Biochemist: The target is the bacterial co-chaperone DjlA N-terminal domain-containing protein: MITLIKKMFQGGEKEKQASFTDSEMKKRIAACVLLLEVAHADDECSPAEMAHIVETVKARFALSQAYATELLELADRERRNSVDLWQFTNYLNQKLSKDEKMAVLEDVWRIIFVDGHLEMHEDHLAHKLANLLQLTHKELIDVKLKAKAGG

The starting nanobody, numbered sequentially along its chain, is: QVQLAESGGGLVQAGGSLRLSCAASGRTFGIIIMGWFRQAPGKERDFVAGILWSSGNTYYADSVKGRFTITRDNYKNTLYLQMDSLKPEDTAVYYCKGLALSGRPLEFDDVWGQGTLVTVSS

Here is the predicted structure of the unmutated complex.
């Protein structure tokens, strides 16, 4: 199996399809940064929470376990190396449709709901992310209800 | 920024062993993967072995599989290459390479060491 990181490490000078691979990779990394920021909102991300995030990413992007794990590791390093979320949401605003941004926010709500507790700081973060993604309050609530219903 | 420094190269007889080291310094938190490449005279630089920095998962070029072992020490930020059963065709300058976060969002830098010469005599 060819992994994302191996391709980046060995194939930098010989990328014939760099525009497709690079753009899709960057969109996925940016989305994963947002999911991880939510998961780490209350200081720690348990193994169960991480497993849930991995499954969410696998389903959203139709990825294997190995690929999703590498993607999240890369996104976590980006998150820890960054001073704020605007850089990632700005990239997503340039590259994603409204429907795609709403799907990311829906996944944010699913992460928030994983342990059945909605805390005030998680709610504030979800509203902050909606604003940064240029989505309306109605759109935020619509995907919140969808995340609760779907489960 | 990450800086890489190799050591451990030298002259060795065929069938012998060497251990290369690569010390990483600077913004080492950003390191994603490290590995070894080699360049024989008149040839392109070829991949030898790689290790994912966080997980420790390794992979190798077919030509060295079973003979070379890549390892790392996260506390010392040091990469190692144990080279056993050396052959004359392993003669090359060995380069340590890292892929690291650039400090700019969604951008990555290749980082290279200066290289260390390995000569395998028959």
């Amino acid at each position: 199996m060819i992994t994302l990181i191996k391709k980046m490490f060995q194939g930098g000078e010989k990328e014939k399809q760099a525009s497709f691979t690079d753009s899709e990779m960057k969109k996925r990394i940016a989305a994963c940064v947002l999911l991880l920021e939510v998961a780490h909102a209350d200081d720690e991300c348990s193994p169960a929470e991480m497993a849930h995030i991995v499954e969410t990413v696998k389903a959203r992007f139709a990825l294997s376990q190995a690929y999703a794990t590498e993607l999240l590791e890369l996104a976590d390093r980006e998150r820890r190396n960054s001073v704020d979320l605007w850089q990632f949401t700005n990239y997503l605003n340039q590259k994603l449709s409204k429907d795609e941004k709403m799907a990311v926010l829906e996944d944010v709500w699913r992460i928030i709901f994983v342990d059945g507790h909605l805390e005030m700081h998680e709610d504030h973060l979800a509203h902050k992310l909606a604003n940064l993604l240029q989505l309306t309050h109605k759109e935020l609530i619509d995907v919140k209800l969808k995340a609760k219903a779907g489960g | 920024q990450v800086q890489l420094a190799e050591s451990g190269g030298g002259l060795v007889q065929a069938g012998g062993s060497l251990r290369l080291s690569c010390a990483a310094s600077g913004r080492t938190f950003g390191i994603i993967i490290m590995g070894w490449f080699r360049q024989a005279p008149g040839k392109e630089r070829d991949f030898v072995a790689g290790i994912l920095w966080s997980s420790g998962n390794t992979y190798y070029a077919d030509s060295v599989k079973g003979r070379f072992t890549i390892t790392r020490d996260n506390y010392k930020n040091t990469l190692y290459l144990q080279m056993d059963s050396l052959k004359p065709e392993d003669t090359a300058v060995y380069y340590c390479k890292g892929l690291a976060l650039s400090g700019r969002p969604l951008e990555f830098d290749d980082v290279w060491g200066q290289g260390t010469l390995v000569t395998v005599s028959s």

Structural biologist: All structures and outcomes here are computed predictions, with no measurements behind them.

Biochemist: What does the binder swap Lys97→Val do?

Structural biologist: Lys97, in CDR3, rests against target Phe9 and hydrogen-bonds to its backbone. The modelled interface deteriorates sharply, leaving no reliable pose. Valine's side chain cannot make that bond, which probably matters.

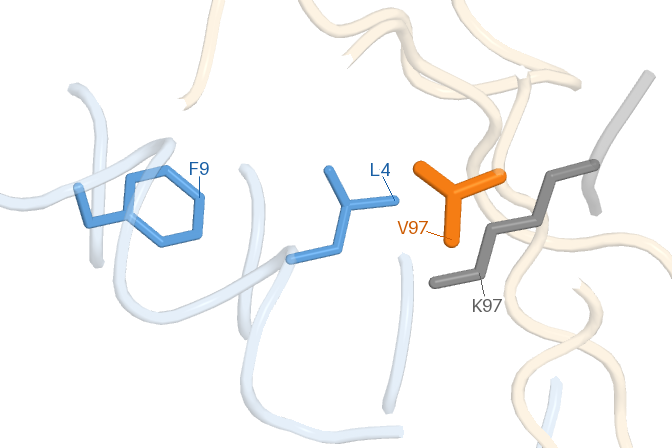
Lys97→Val near target Leu4 and Phe9, with the old side chain gray, the new one orange and target residues blue. In every panel, a dashed line is a polar contact in that particular model; the discussion ignores those that don't recur across predictions.

Biochemist: And Ser54→Gly, in CDR2?

Structural biologist: Ser54 hydrogen-bonds to target Glu73. The modelled interface is essentially unchanged, so serine stays. Glycine only grazes target Glu73 and Arg77, suggesting the bond is dispensable.

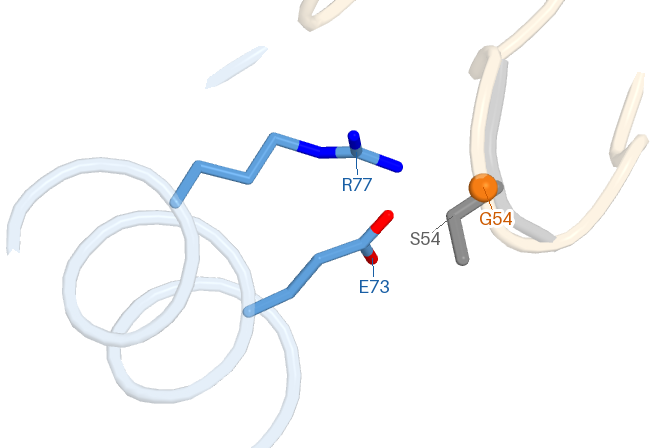
Ser54→Gly beside target Glu73 and Arg77.

Biochemist: What about Phe29→Asp/Tyr59→Gln/Lys97→Ile/Pro105→Gln?

Structural biologist: The original residues, spanning all three CDRs, touch target Arg77, Lys6, Phe9 and Gln87 respectively. This step makes the modelled interface deteriorate severely, with no dependable placement. Losing Lys97 again is a plausible cause, though not isolated here.

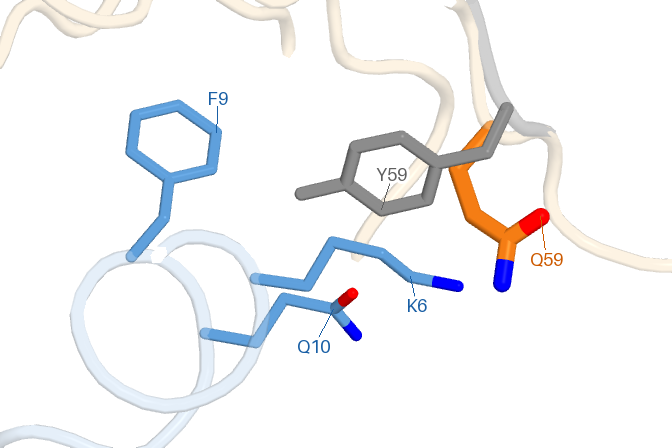
Tyr59→Gln overlaid on the earlier pose, near target Lys6, Phe9 and Gln10.

Biochemist: How does Leu106→Pro fare?

Structural biologist: This CDR3 leucine nestles among target Lys26, Ile29, Phe88 and Tyr91, while its backbone hydrogen-bonds to Lys26 and Glu78. The modelled interface deteriorates greatly, and the pose becomes uncertain. Proline lacks both leucine's reach and a backbone NH, so packing and bonding may both suffer.

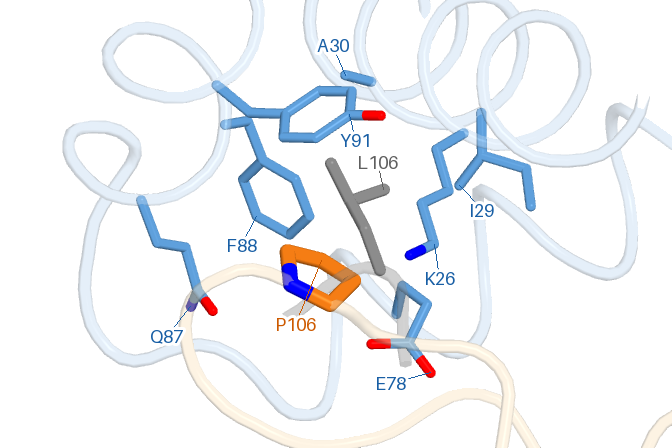
Leu106→Pro among target Lys26, Ile29, Glu78, Phe88 and Tyr91.

Biochemist: And Leu101→Pro, in the same loop?

Structural biologist: Leu101 lies against target Arg77, Glu78 and Asn81. With proline, the modelled interface deteriorates. Of those contacts only Asn81 remains, and binder Ile31 loses its backbone bond to Arg77, although binder Phe108 gains contact with Glu78. A looser hold on Arg77 may be responsible.

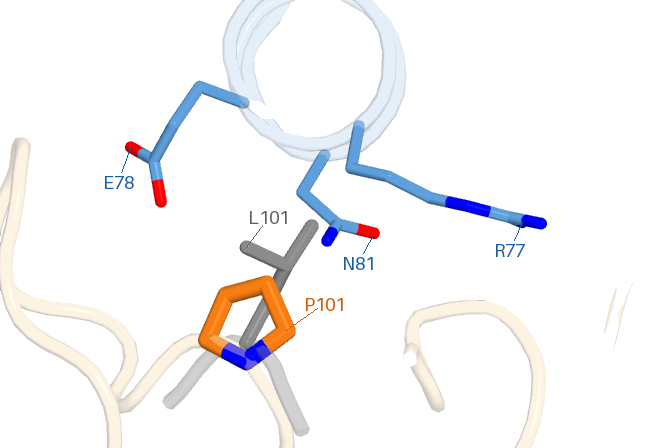
Leu101→Pro beside target Arg77, Glu78 and Asn81.

Biochemist: What comes of Phe29→Tyr/Ile33→Phe/Gly98→Arg/Leu106→Asn?

Structural biologist: In CDR1, Phe29's backbone bonds to target Arg77, and Ile33 touches target Ile5 and Phe9. In CDR3, Gly98 grazes Phe9 and Leu106 occupies its hydrophobic patch. The modelled interface deteriorates. The binder sits differently, and of the four new residues only Phe33 holds steady contacts. Losing leucine's packing could contribute.

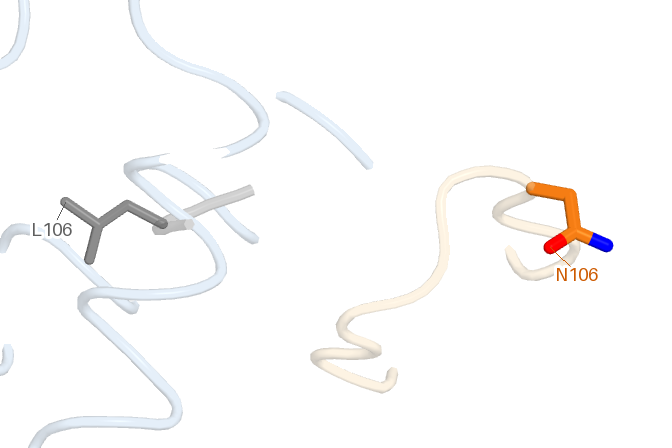
Leu106→Asn, with the old binder overlaid on the new pose and no target residue near enough to draw.

Biochemist: And Phe29→Met/Tyr59→Lys/Gly103→Ala/Arg104→His?

Structural biologist: Phe29 and Tyr59 contact target Arg77 and Lys6; in CDR3, Gly103 skims target Asn81 and Arg104 has no stable partner. Here the modelled interface deteriorates. Lys59 still meets Lys6, Met29 only brushes Arg77, and the other two make no lasting contact. The lost backbone bond or the adjacent positive charges might explain it.

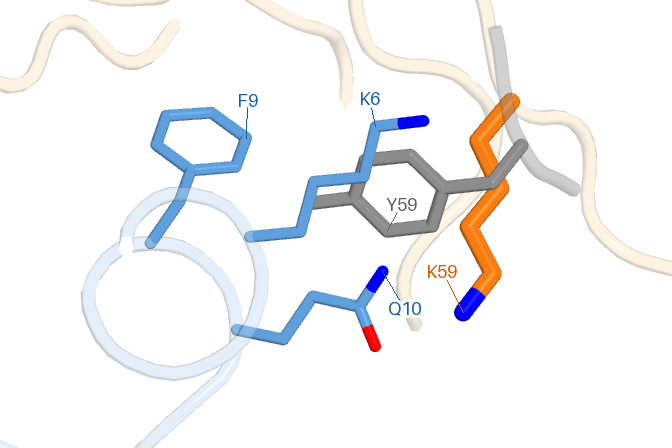
Tyr59→Lys near target Lys6, Phe9 and Gln10.

Biochemist: What happens with Gly35→Ser?

Structural biologist: Gly35, in CDR1, lightly touches target Phe9. The modelled interface deteriorates drastically, and no trustworthy pose emerges. There may be no room for even a small side chain there.

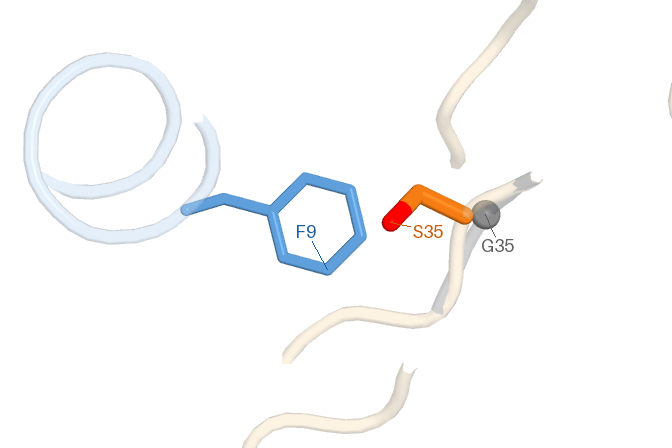
Gly35→Ser overlaid on the earlier pose, beside target Phe9.

Biochemist: What about Leu101→Asp?

Structural biologist: The running best is still the starting design, with Leu101 against target Arg77, Glu78 and Asn81. The modelled interface improves, making this the running best. Asp101 forms a salt bridge with Arg77 and a hydrogen bond to Asn81, while binder Gly30 gains a backbone bond to Arg77. These apparently outweigh the like charge of nearby Glu78.

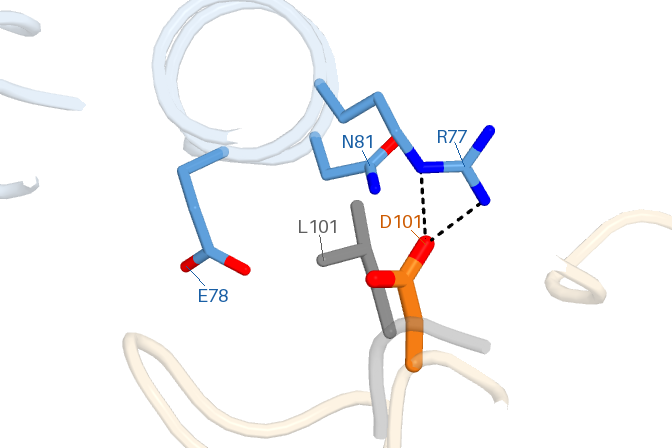
Leu101→Asp beside target Arg77, Glu78 and Asn81.

Biochemist: And Asp110→Tyr on that background?

Structural biologist: Asp110, in CDR3, has no consistent target contact. The modelled interface holds about level, so the swap is not kept. Tyrosine lies along target Met8, Gly11, Gly12 and Ala18 through Phe20, bonding to the backbones of Met8 and Ala18. These contacts don't explain the lack of gain.

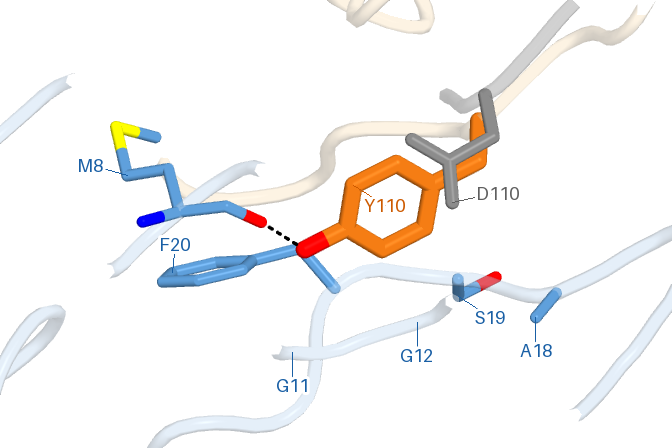
Asp110→Tyr near target Met8, Ala18, Ser19 and Phe20.

Biochemist: How about Asp101→Gly?

Structural biologist: Asp101 pairs with target Arg77 and bonds to Asn81. Without it, the modelled interface deteriorates. Glycine holds no target contact, and binder Gly30 loses its bond to Arg77, suggesting that the carboxylate helps secure this arginine.

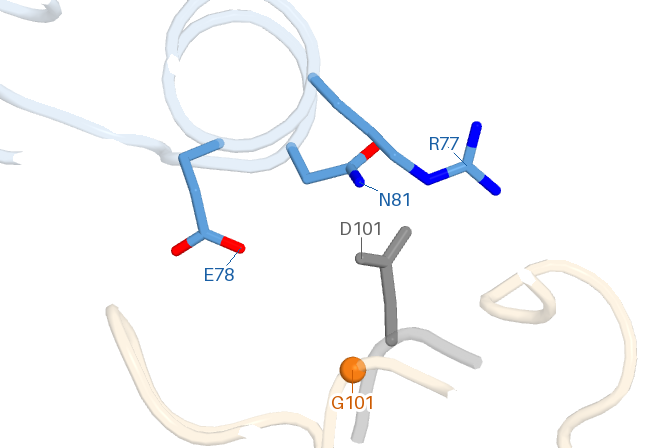
Asp101→Gly beside target Arg77, Glu78 and Asn81.

Biochemist: What does Leu106→Arg do?

Structural biologist: Leu106 sits against target Lys26, Ile29, Glu78, Phe88 and Tyr91. The modelled interface deteriorates steeply, with no credible pose. A long, positive side chain probably suits neither the hydrophobic patch nor Lys26.

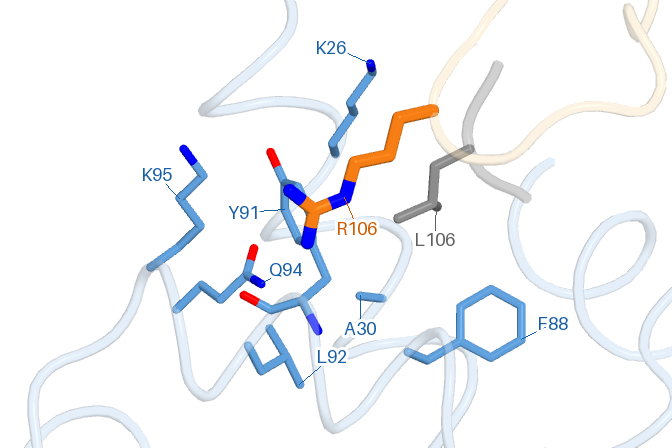
Leu106→Arg overlaid on the earlier pose, near target Lys26, Phe88 and Tyr91.

Biochemist: And Gly30→Glu/Tyr59→Asp/Leu99→Tyr/Leu106→Asp?

Structural biologist: Gly30 bonds to target Arg77, Tyr59 touches target Lys6, CDR3's Leu99 touches target Met8, and Leu106 fills its patch. The modelled interface deteriorates heavily, and the binder cannot be placed reliably. Burying a charge at binder position 106 is one suspect among the four swaps.

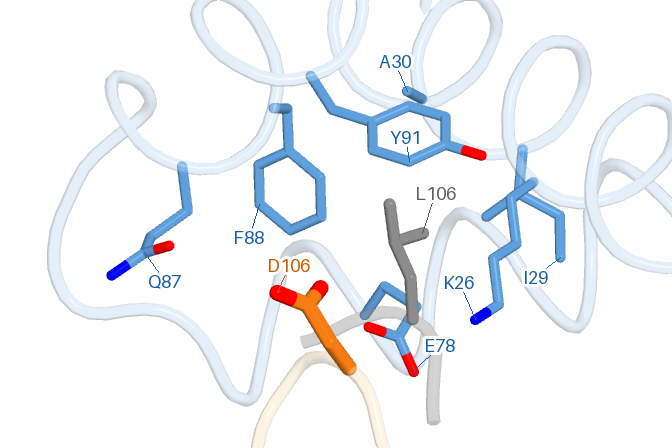
Leu106→Asp overlaid on the earlier pose, among target Lys26, Ile29, Glu78, Phe88 and Tyr91.

Biochemist: What about Phe29→Ser/Gly30→Ser/Phe108→Tyr/Asp110→Tyr?

Structural biologist: Phe29 now only brushes target Arg77, to which Gly30 bonds. CDR3's Phe108 touches target Met8 and Ile29, while Asp110 lacks a partner. With this step the modelled interface improves, and all four swaps enter the running best.

Both serines bond to Arg77 through their backbones. Tyr108 hydrogen-bonds to target Glu78 and pairs backbones with target Phe20; Tyr110 pairs likewise with target Ala18 and bonds to Met8's backbone. Elsewhere, CDR2 gains contacts with target Glu70, while binder Ile32 and Leu106 shed some packing. The tyrosines may jointly secure the target loop, but Tyr110 alone is neutral, and no single swap can take the credit.

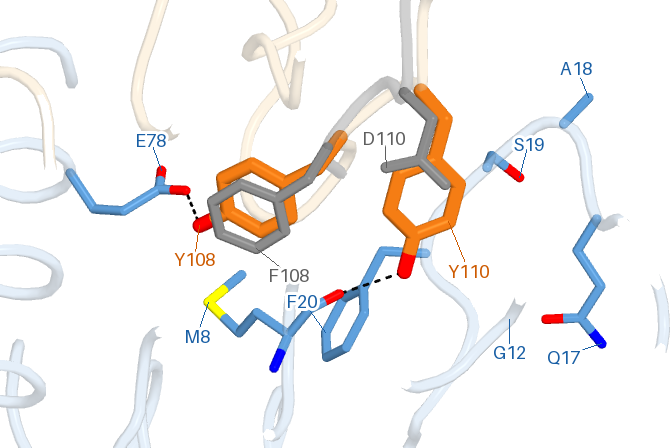
Phe108→Tyr/Asp110→Tyr near target Met8, Ala18, Phe20 and Glu78.

Biochemist: And Asp109→Ser, between those tyrosines?

Structural biologist: Asp109 merely skims target Ala18 and Ser19. The modelled interface improves, and serine joins the running best. Its own contacts are just as faint; binder Phe47 gains target Ile5, while binder Tyr59 loses target Lys6. The contacts offer no clear explanation.

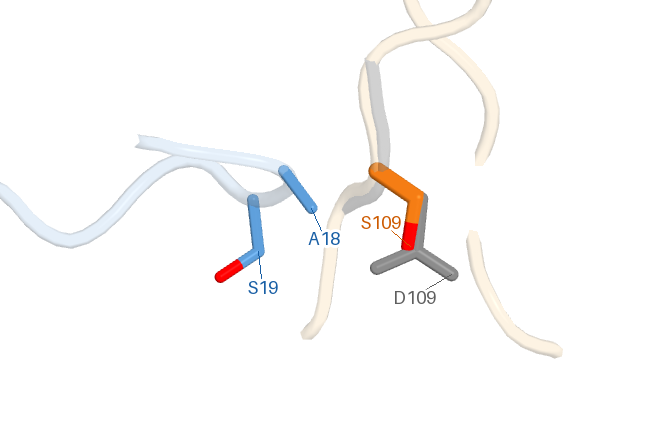
Asp109→Ser beside target Ala18 and Ser19.

Biochemist: How does Tyr108→Asp fare?

Structural biologist: Tyr108 lies against target Met8, Phe20, Ile29 and Glu78, hydrogen-bonding to Phe20 and Glu78. The modelled interface deteriorates sharply, leaving no convincing pose. Aspartate probably sacrifices aromatic packing while bringing negative charge near Glu78.

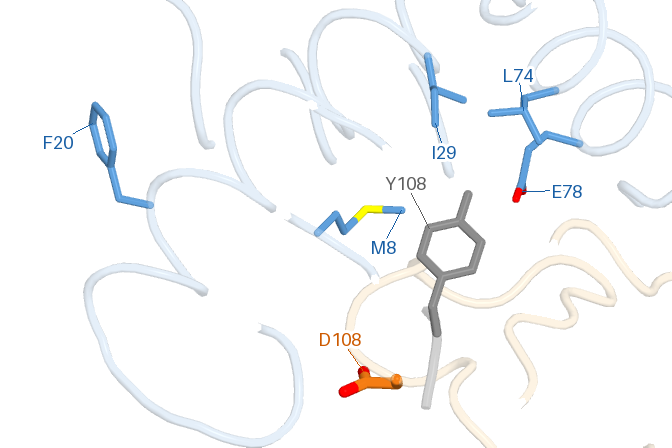
Tyr108→Asp among target Met8, Phe20, Ile29, Leu74 and Glu78.

Biochemist: Which design is best overall?

Structural biologist: The one carrying Phe29→Ser/Gly30→Ser/Leu101→Asp/Phe108→Tyr/Asp109→Ser/Asp110→Tyr. Its modelled interface is confident and improves greatly on the start: QVQLAESGGGLVQAGGSLRLSCAASGRTSSIIIMGWFRQAPGKERDFVAGILWSSGNTYYADSVKGRFTITRDNYKNTLYLQMDSLKPEDTAVYYCKGLADSGRPLEYSYVWGQGTLVTVSS

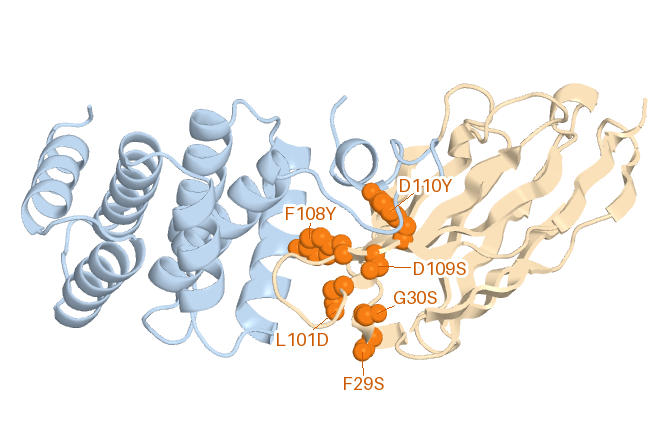
The final complex, with the target pale blue, the binder pale orange and side chains differing from the start as orange spheres.

Biochemist: So what does this target want from a binder?

Structural biologist: The predictions favor surrounding target Ile5, Met8 and Phe9 with hydrophobic binder residues, here Ile33, Phe37, Phe47 and Leu99, while keeping Lys97 for its hydrogen bond and glycine at 35. They favor leucine at 106 against target Ile29, Phe88 and Tyr91, and aspartate at 101, supported by the CDR1 backbone, facing target Arg77. Along target Ala18 through Phe20, they prefer serine at binder position 109 between two tyrosines, although the tyrosines' benefit appears only together with the CDR1 serines.

They argue against proline or glycine at binder position 101, proline or polar and charged residues at 106, aspartate at 108, and branched hydrophobics at 97. Extra contacts alone do not guarantee a better modelled interface.